Nanobody substitutions against CutA from Bauldia sp.

The site on this target, the divalent-cation tolerance protein CutA, mixes aromatic rings, acidic and basic side chains, and exposed backbone. A binder has to cover the rings while finding partners for the polar groups it shields from water. All structures here are computed, and each change in binding is a model's estimate for that variant, with nothing measured.

Target sequence: MLEVHVNFGNAGEASKVAREAVEKRLAAAANVHAPVQSFYWWQQEVRAAEEVPVVFKTTEMKVHDLMDFIARNHSYDTPGIVVHRPMTVHAKYLTWVEAEMRRPGRR

Starting nanobody: QVQLVESGGGLVQAGGSLRLSCAASGFVDSAIREAWYRQAPGKEREWVAAISPPGGGLKYADSVKGRFTISRDNAKNTVYLQMNSLKPEDTAVYYCYVNEDNTYWGQGTQVTVSA

This is the structural model for those sequences.
């Protein structure tokens, strides 16, 4: 099991991409979090933004397709998509994730 | 607080052009996360053109690529959407979006493209 972490510029876009990724079986689940404050460098200044973090639960077989889907459907030209490998996963949860990811996705 | 006011919407024949403007007031000196979204009746709001860091990269939805151009006039704190070769499926309410510390949305401007 892998986690894919990415922030979106707003909750509407975050929810749309999260729902579509699950419907397509690119992820077994997706968590849309409460907004956060982000800081980043722009033109030699530190700027701020409000972003909505999303965490996707996926598999090694699907992770690259999921990343491509997120990037294509993200309003950012260079979205901060990062993959995390959990040290361990609760066994019943891992079994569920793998079973859901083997099912055929919708369109 | 930031206030966004869209203008430039209207009724146009297919193949025509419109230019949308979004004037920002309030805290915005030089917003760098700016976009245009649209919402057709019965559909979800979707992005069509965006400016974002790093590097101020421009991005367009596949459905508008080559027809729409987003731009910014920093002196006027105004974002534009030039819409060319308009199609009936471009009919929607168009919303300006700015993200500077918080997310801000305009009230929307109607674009209607007749066949």

Numbering runs sequentially along each chain, without an antibody scheme. Substitutions are always in the nanobody, and CutA residues are marked "target". Each mutant is built on and compared with the incumbent, the best design up to that point.

Mutant 1. S to Q at position 30 with R to I at position 33, both in CDR1, is predicted to weaken binding greatly. No reliable complex emerges. S30 only grazes target R47, whereas R33 lies against target Y40 and Y76, hydrogen-bonds to the latter and forms a salt bridge with target E51. Isoleucine can make neither polar contact, so it is the likelier cause.

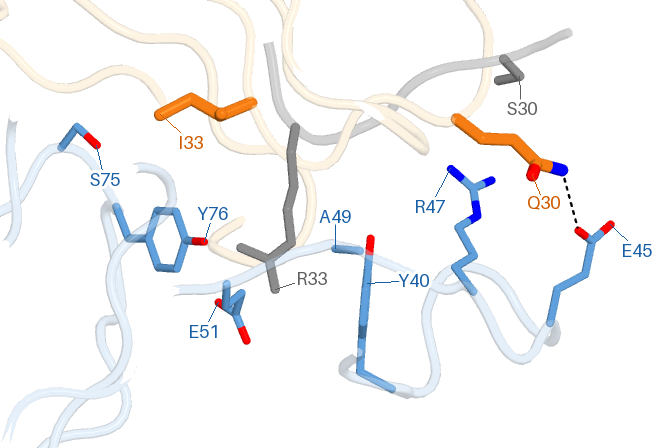
R to I at position 33 and S to Q at position 30 near target Y40, R47, E51 and Y76, with old side chains gray, new ones orange and target residues blue. Each close-up shows one of several predicted models, with close polar atoms joined by dashes; only those that persist from model to model count as bonds in the text.

Mutant 2. With R to H at position 33 and Y to S at position 97, predicted affinity is much lower. The binding mode becomes uncertain. In CDR3, Y97 normally hydrogen-bonds to the backbone of target G9 and rests against target N10. Both replacements are shorter, so either may fall short of its partners.

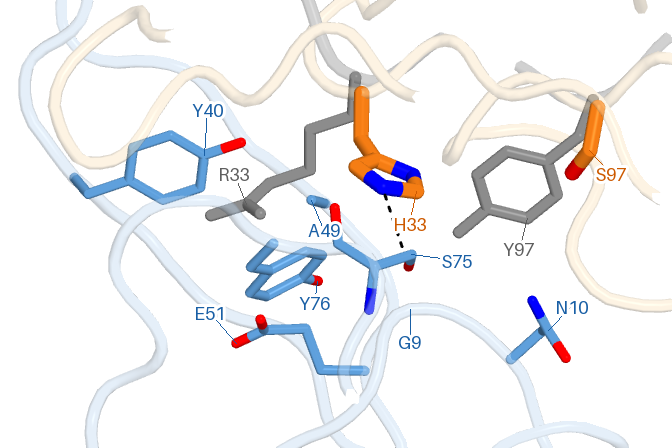
R to H at position 33 and Y to S at position 97, with target G9, N10, E51 and Y76.

Mutant 3. I to L at position 32 plus P to A at position 54 is predicted to be strongly deleterious. I32 sits against target Y40, W42 and R47, and P54 in CDR2 against target T78. The mutant cannot be placed with confidence, and the contacts do not explain why such modest changes cost so much.

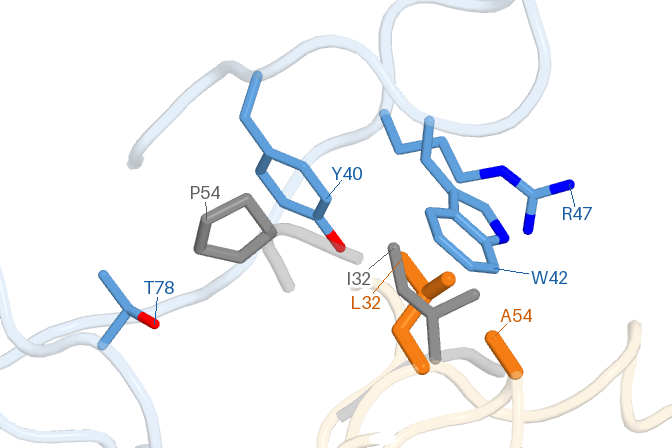
I to L at position 32 and P to A at position 54, with target Y40, W42, R47 and T78.

Mutant 4. Combining P to L at position 54, G to K at position 57 and Y to S at position 97 is predicted to weaken binding sharply. Again there is no dependable pose. G57 only brushes target D77, and any attraction that lysine offers this acid evidently cannot rescue a mutant lacking both the proline and the tyrosine.

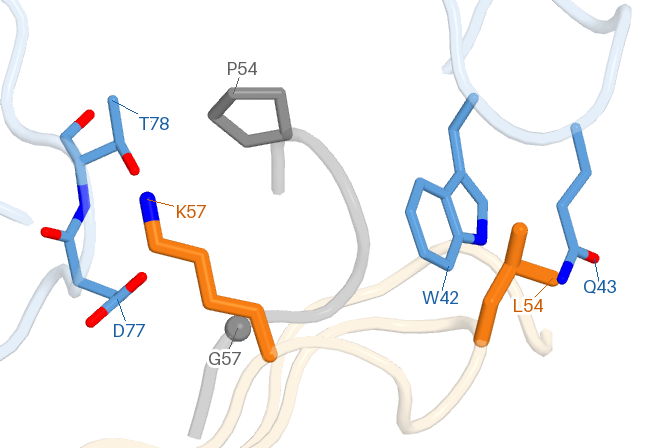
P to L at position 54 and G to K at position 57, overlaid on the earlier pose, with target W42, Q43, D77 and T78.

Mutant 5. For Y to K at position 97 and T to M at position 103, predicted affinity is far lower. The complex is poorly defined. Lysine has no flat ring to lay against target N10, and methionine lacks the hydroxyl that T103 can offer in its hydrogen bond to target E50.

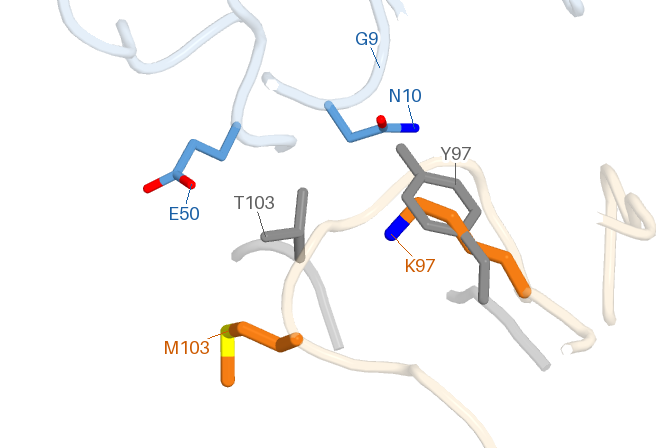
Y to K at position 97 and T to M at position 103, with target G9, N10 and E50.

Mutant 6. I to L at position 32, D to E at position 101 and T to N at position 103 together are predicted to strengthen binding. L32 retains only target W42 as a partner, and E101 preserves the backbone pairing with target A48. N103 trades target E50 for a hydrogen bond to the backbone of target G9, while framework W105 leaves target N10. The new bond may help, but no substitution is isolated. All three enter the incumbent.

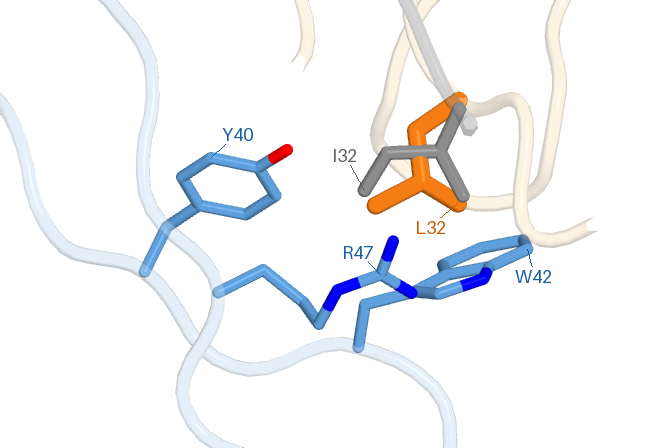
I to L at position 32, with target Y40, W42 and R47.

Mutant 7. S to E at position 30 with L to I at position 32 is predicted to be neutral. The backbone of E30 hydrogen-bonds to target R47, and I32 and R33 regain target Y40. These additions bring no clear advantage, suggesting that either branched hydrocarbon suits position 32. The incumbent stays.

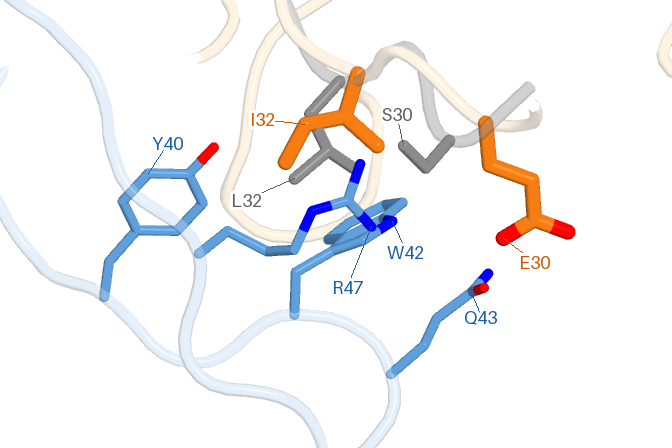
L to I at position 32 and S to E at position 30, with target Y40, W42 and R47.

Mutant 8. Predicted affinity is lower with R to K at position 33 and G to I at position 56. Lysine keeps the bonds to target E51 and Y76, but I56 finds no lasting partner where glycine grazed target W42. Framework W47 loses target N73, and P54 loses target T78. Replacing a flexible glycine may displace CDR2.

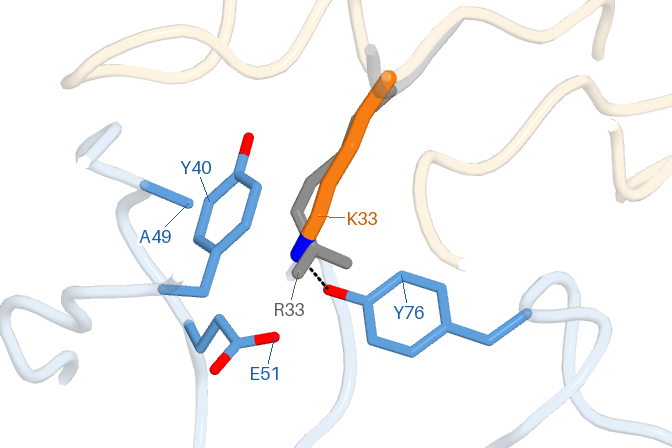
R to K at position 33, with target Y40, E51 and Y76.

Mutant 9. S to E at position 30 and E to Y at position 100 are predicted to weaken binding. Y100 gives up a salt bridge to target R47 and gains nothing stable. E30 contacts that arginine but also approaches target E45, a like charge. Since mutant 7 tolerates E30, suspicion falls more on the tyrosine.

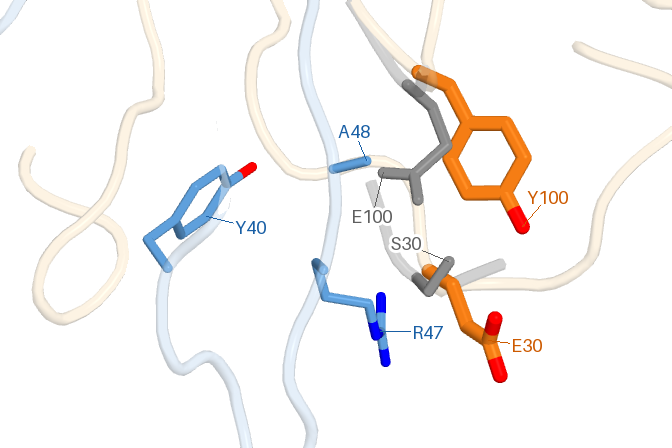
S to E at position 30 and E to Y at position 100, with target Y40, R47 and A48.

Mutant 10. S to D at position 52 with N to Q at position 99 leaves predicted affinity essentially unchanged. D52 keeps serine's hold on target Y76 and D77, while Q99 keeps the bond to the backbone of target E50 but loses target G9 and A49. New CDR2 contacts with target W42 and T78 may offset R33 losing its bonds to target E51 and Y76. Neither substitution is retained.

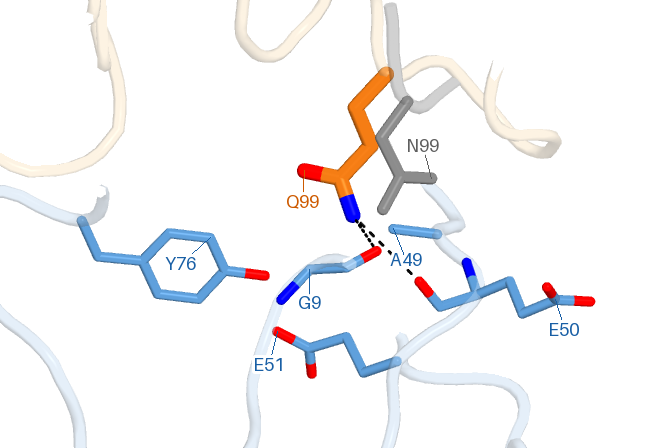
N to Q at position 99, with target G9, A49 and E50.

Mutant 11. S to Y at position 52, G to D at position 57 and E to Y at position 100 are jointly predicted to be deleterious. Y52 still touches target Y76 but loses the hydrogen bond to the backbone of target D77. D57 brings a negative charge against that same acid, and Y100 again forfeits the salt bridge. Each could contribute.

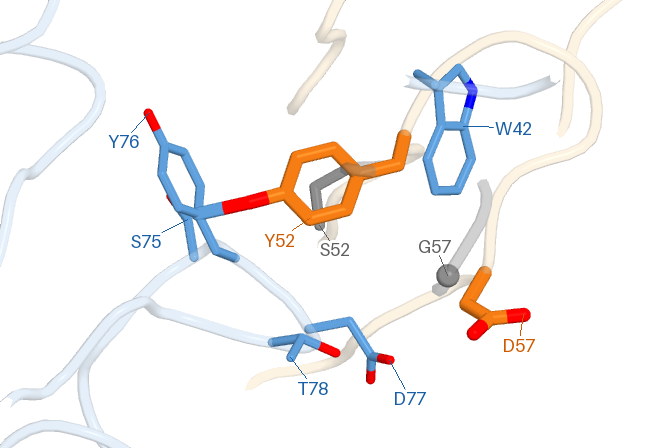
S to Y at position 52 and G to D at position 57, with target Y76 and D77.

Mutant 12. L to R at position 32 with P to L at position 54 lowers predicted affinity. The charged R32 abandons target W42, which suited leucine's hydrocarbon. L54 contacts target Y40 in place of target T78, and S52 loses target Y76 and D77, consistent with a shifted CDR2.

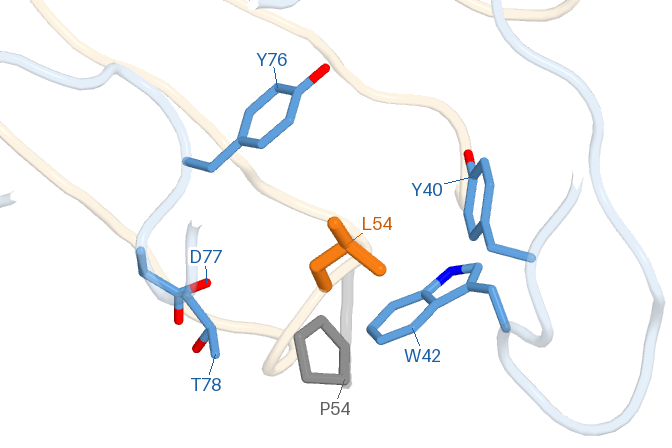
P to L at position 54, with target Y40, W42, D77 and T78.

Mutant 13. L to D at position 32, E to D at position 100 and E to I at position 101 are predicted to weaken binding severely. D32 hydrogen-bonds to target Y40 but puts a charge against the ring of target W42. D100 swaps the salt bridge for backbone pairing with target E50, I101 loses the pairing with target A48, and N103 releases target G9. Poor charge placement and a rearranged CDR3 may both matter.

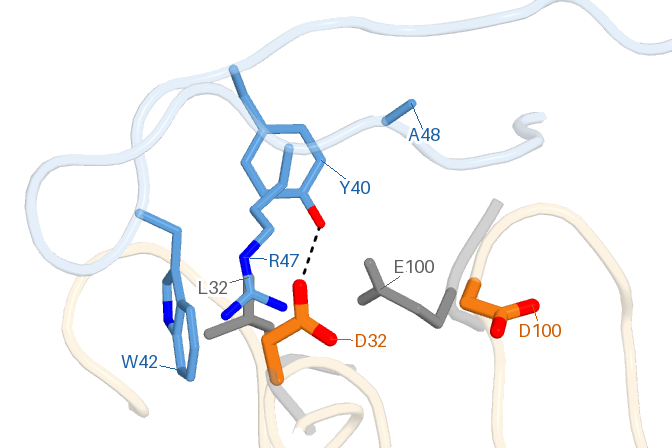
L to D at position 32 and E to D at position 100, with target Y40, W42, R47 and A48.

Mutant 14. With S to I at position 52, P to F at position 53 and E to G at position 101, predicted affinity is much lower. No trustworthy pose results. Larger side chains may crowd the places where S52 meets target Y76 and D77 and P53 meets target Y40, while glycine may loosen the backbone paired with target A48.

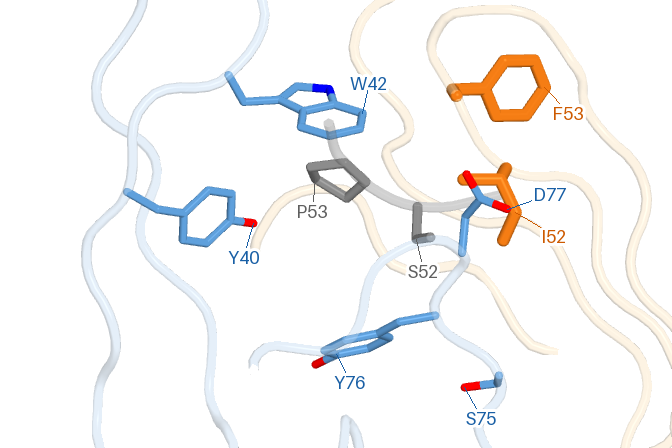
S to I at position 52 and P to F at position 53, with target Y40, W42, Y76 and D77.

Mutant 15. G to D at position 57 plus Y to G at position 97 is predicted to be highly deleterious. The placement is uncertain, as with every replacement of Y97 so far. Glycine leaves no side chain to meet target G9 and N10, and aspartate risks repelling target D77.

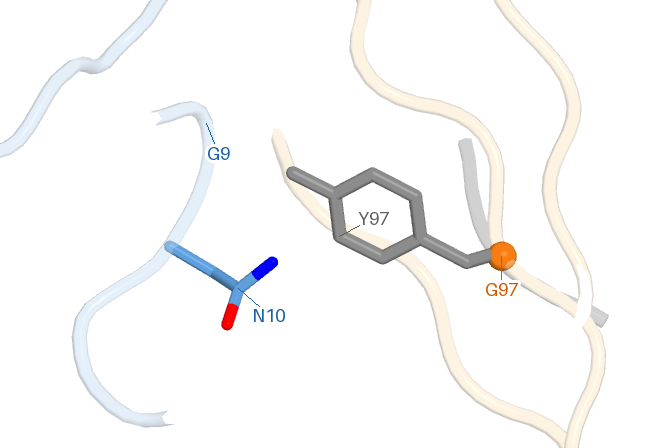
Y to G at position 97, with target G9 and N10.

Mutant 16. D to R at position 29, P to L at position 53 and P to G at position 54 are predicted to be beneficial. Where D29 had no stable partner, R29 forms a salt bridge with target E45, despite nearby target R47. L53 moves from proline's partner, target Y40, to target W42, adding a backbone hydrogen bond. G54 leaves target T78 and only skims target W42. These gains plausibly outweigh R33 losing its bonds to target E51 and Y76. This mutant becomes the incumbent.

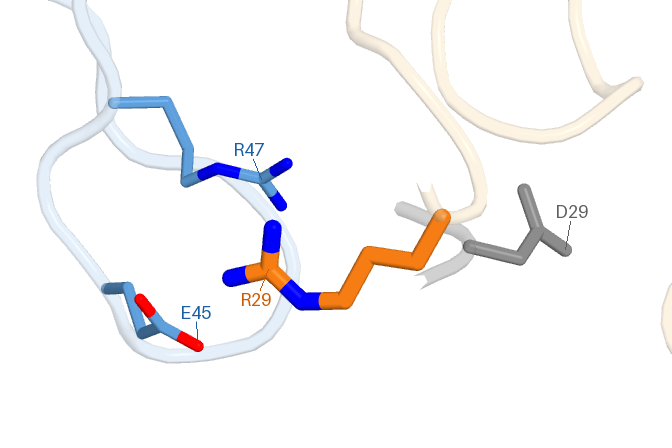
D to R at position 29, with target E45 and R47.

Mutant 17. R to M at position 29, S to G at position 52 and N to L at position 99 are predicted to weaken binding. Neutral M29 loses the salt bridge, while position 52 makes only faint contact either way. L99 touches target G9, A49 and Y76, but cannot replace asparagine's hydrogen bonds to the backbone of target G9 and E50. L32 also loses target Y40 and W42, suggesting that CDR1 loosens.

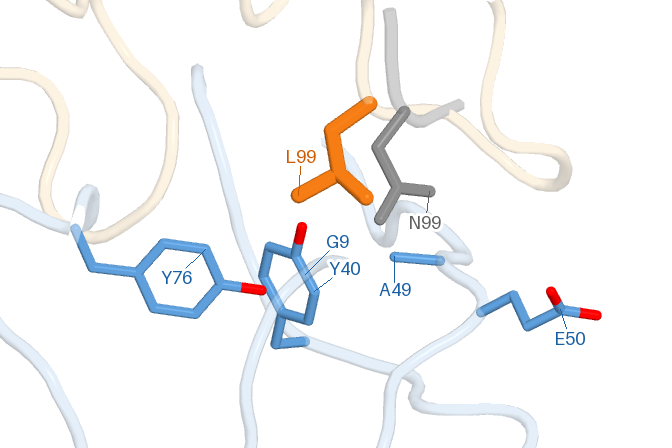
N to L at position 99, with target G9, A49, E50 and Y76.

Mutant 18. Predicted affinity is higher with N to Q at position 99 and N to H at position 102. Q99 keeps only the bond to the backbone of target E50, and position 102 remains marginal. R33 gains a hydrogen bond to target Y40, E101 gains one to target Q37, and W47 regains target N73. However, E100 loses its salt bridge and E101 its backbone pairing with target A48. The benefit may come from this wider resettling, and both substitutions are kept.

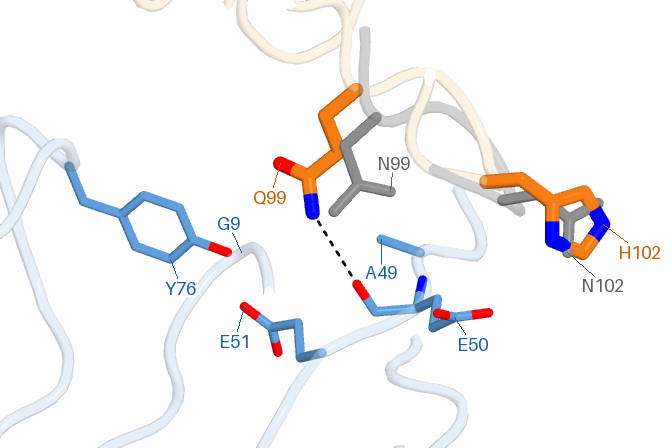
N to Q at position 99 and N to H at position 102, with target G9, A49 and E50.

Mutant 18 is the best design overall, with a confidently modelled interface and a predicted affinity far above the starting nanobody's. It combines the substitutions of mutants 6, 16 and 18.

Final nanobody: QVQLVESGGGLVQAGGSLRLSCAASGFVRSALREAWYRQAPGKEREWVAAISLGGGGLKYADSVKGRFTISRDNAKNTVYLQMNSLKPEDTAVYYCYVQEEHNYWGQGTQVTVSA

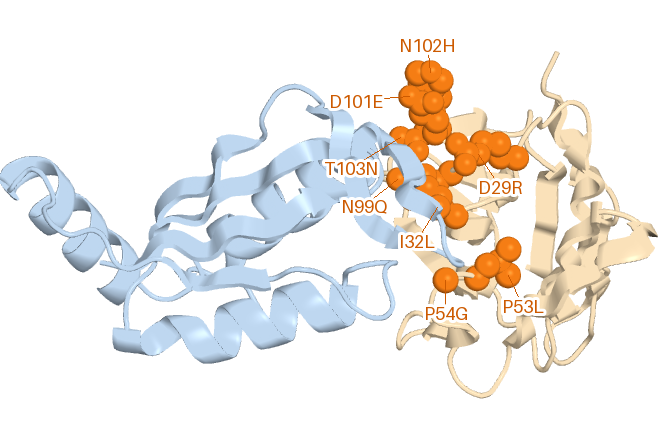
The final complex, with the target pale blue, the nanobody pale orange and side chains that differ from the start as orange spheres.

The predictions favor branched hydrocarbons at positions 32 and 53 over the target's Y40 and W42 patch, with R29 reaching target E45 and a long basic residue at 33 by target Y40 and Y76. They favor tyrosine at 97 and amides at 99 and 103, which satisfy the backbone of target G9 and E50, along with E101 bonding to target Q37. Position 52 suits a small polar side chain near target D77. The unvaried Y37, E44, W47 and K59 complete the modelled interface, engaging target N10, E13, R19 and the stretch from A71 to Y76.

The predictions disfavor replacing Y97, a charge at 32, bulk at 52 or 56, leucine at 54, an acid at 57 and tyrosine at 100. Every mutant carries several substitutions, so these preferences remain inferences from combinations.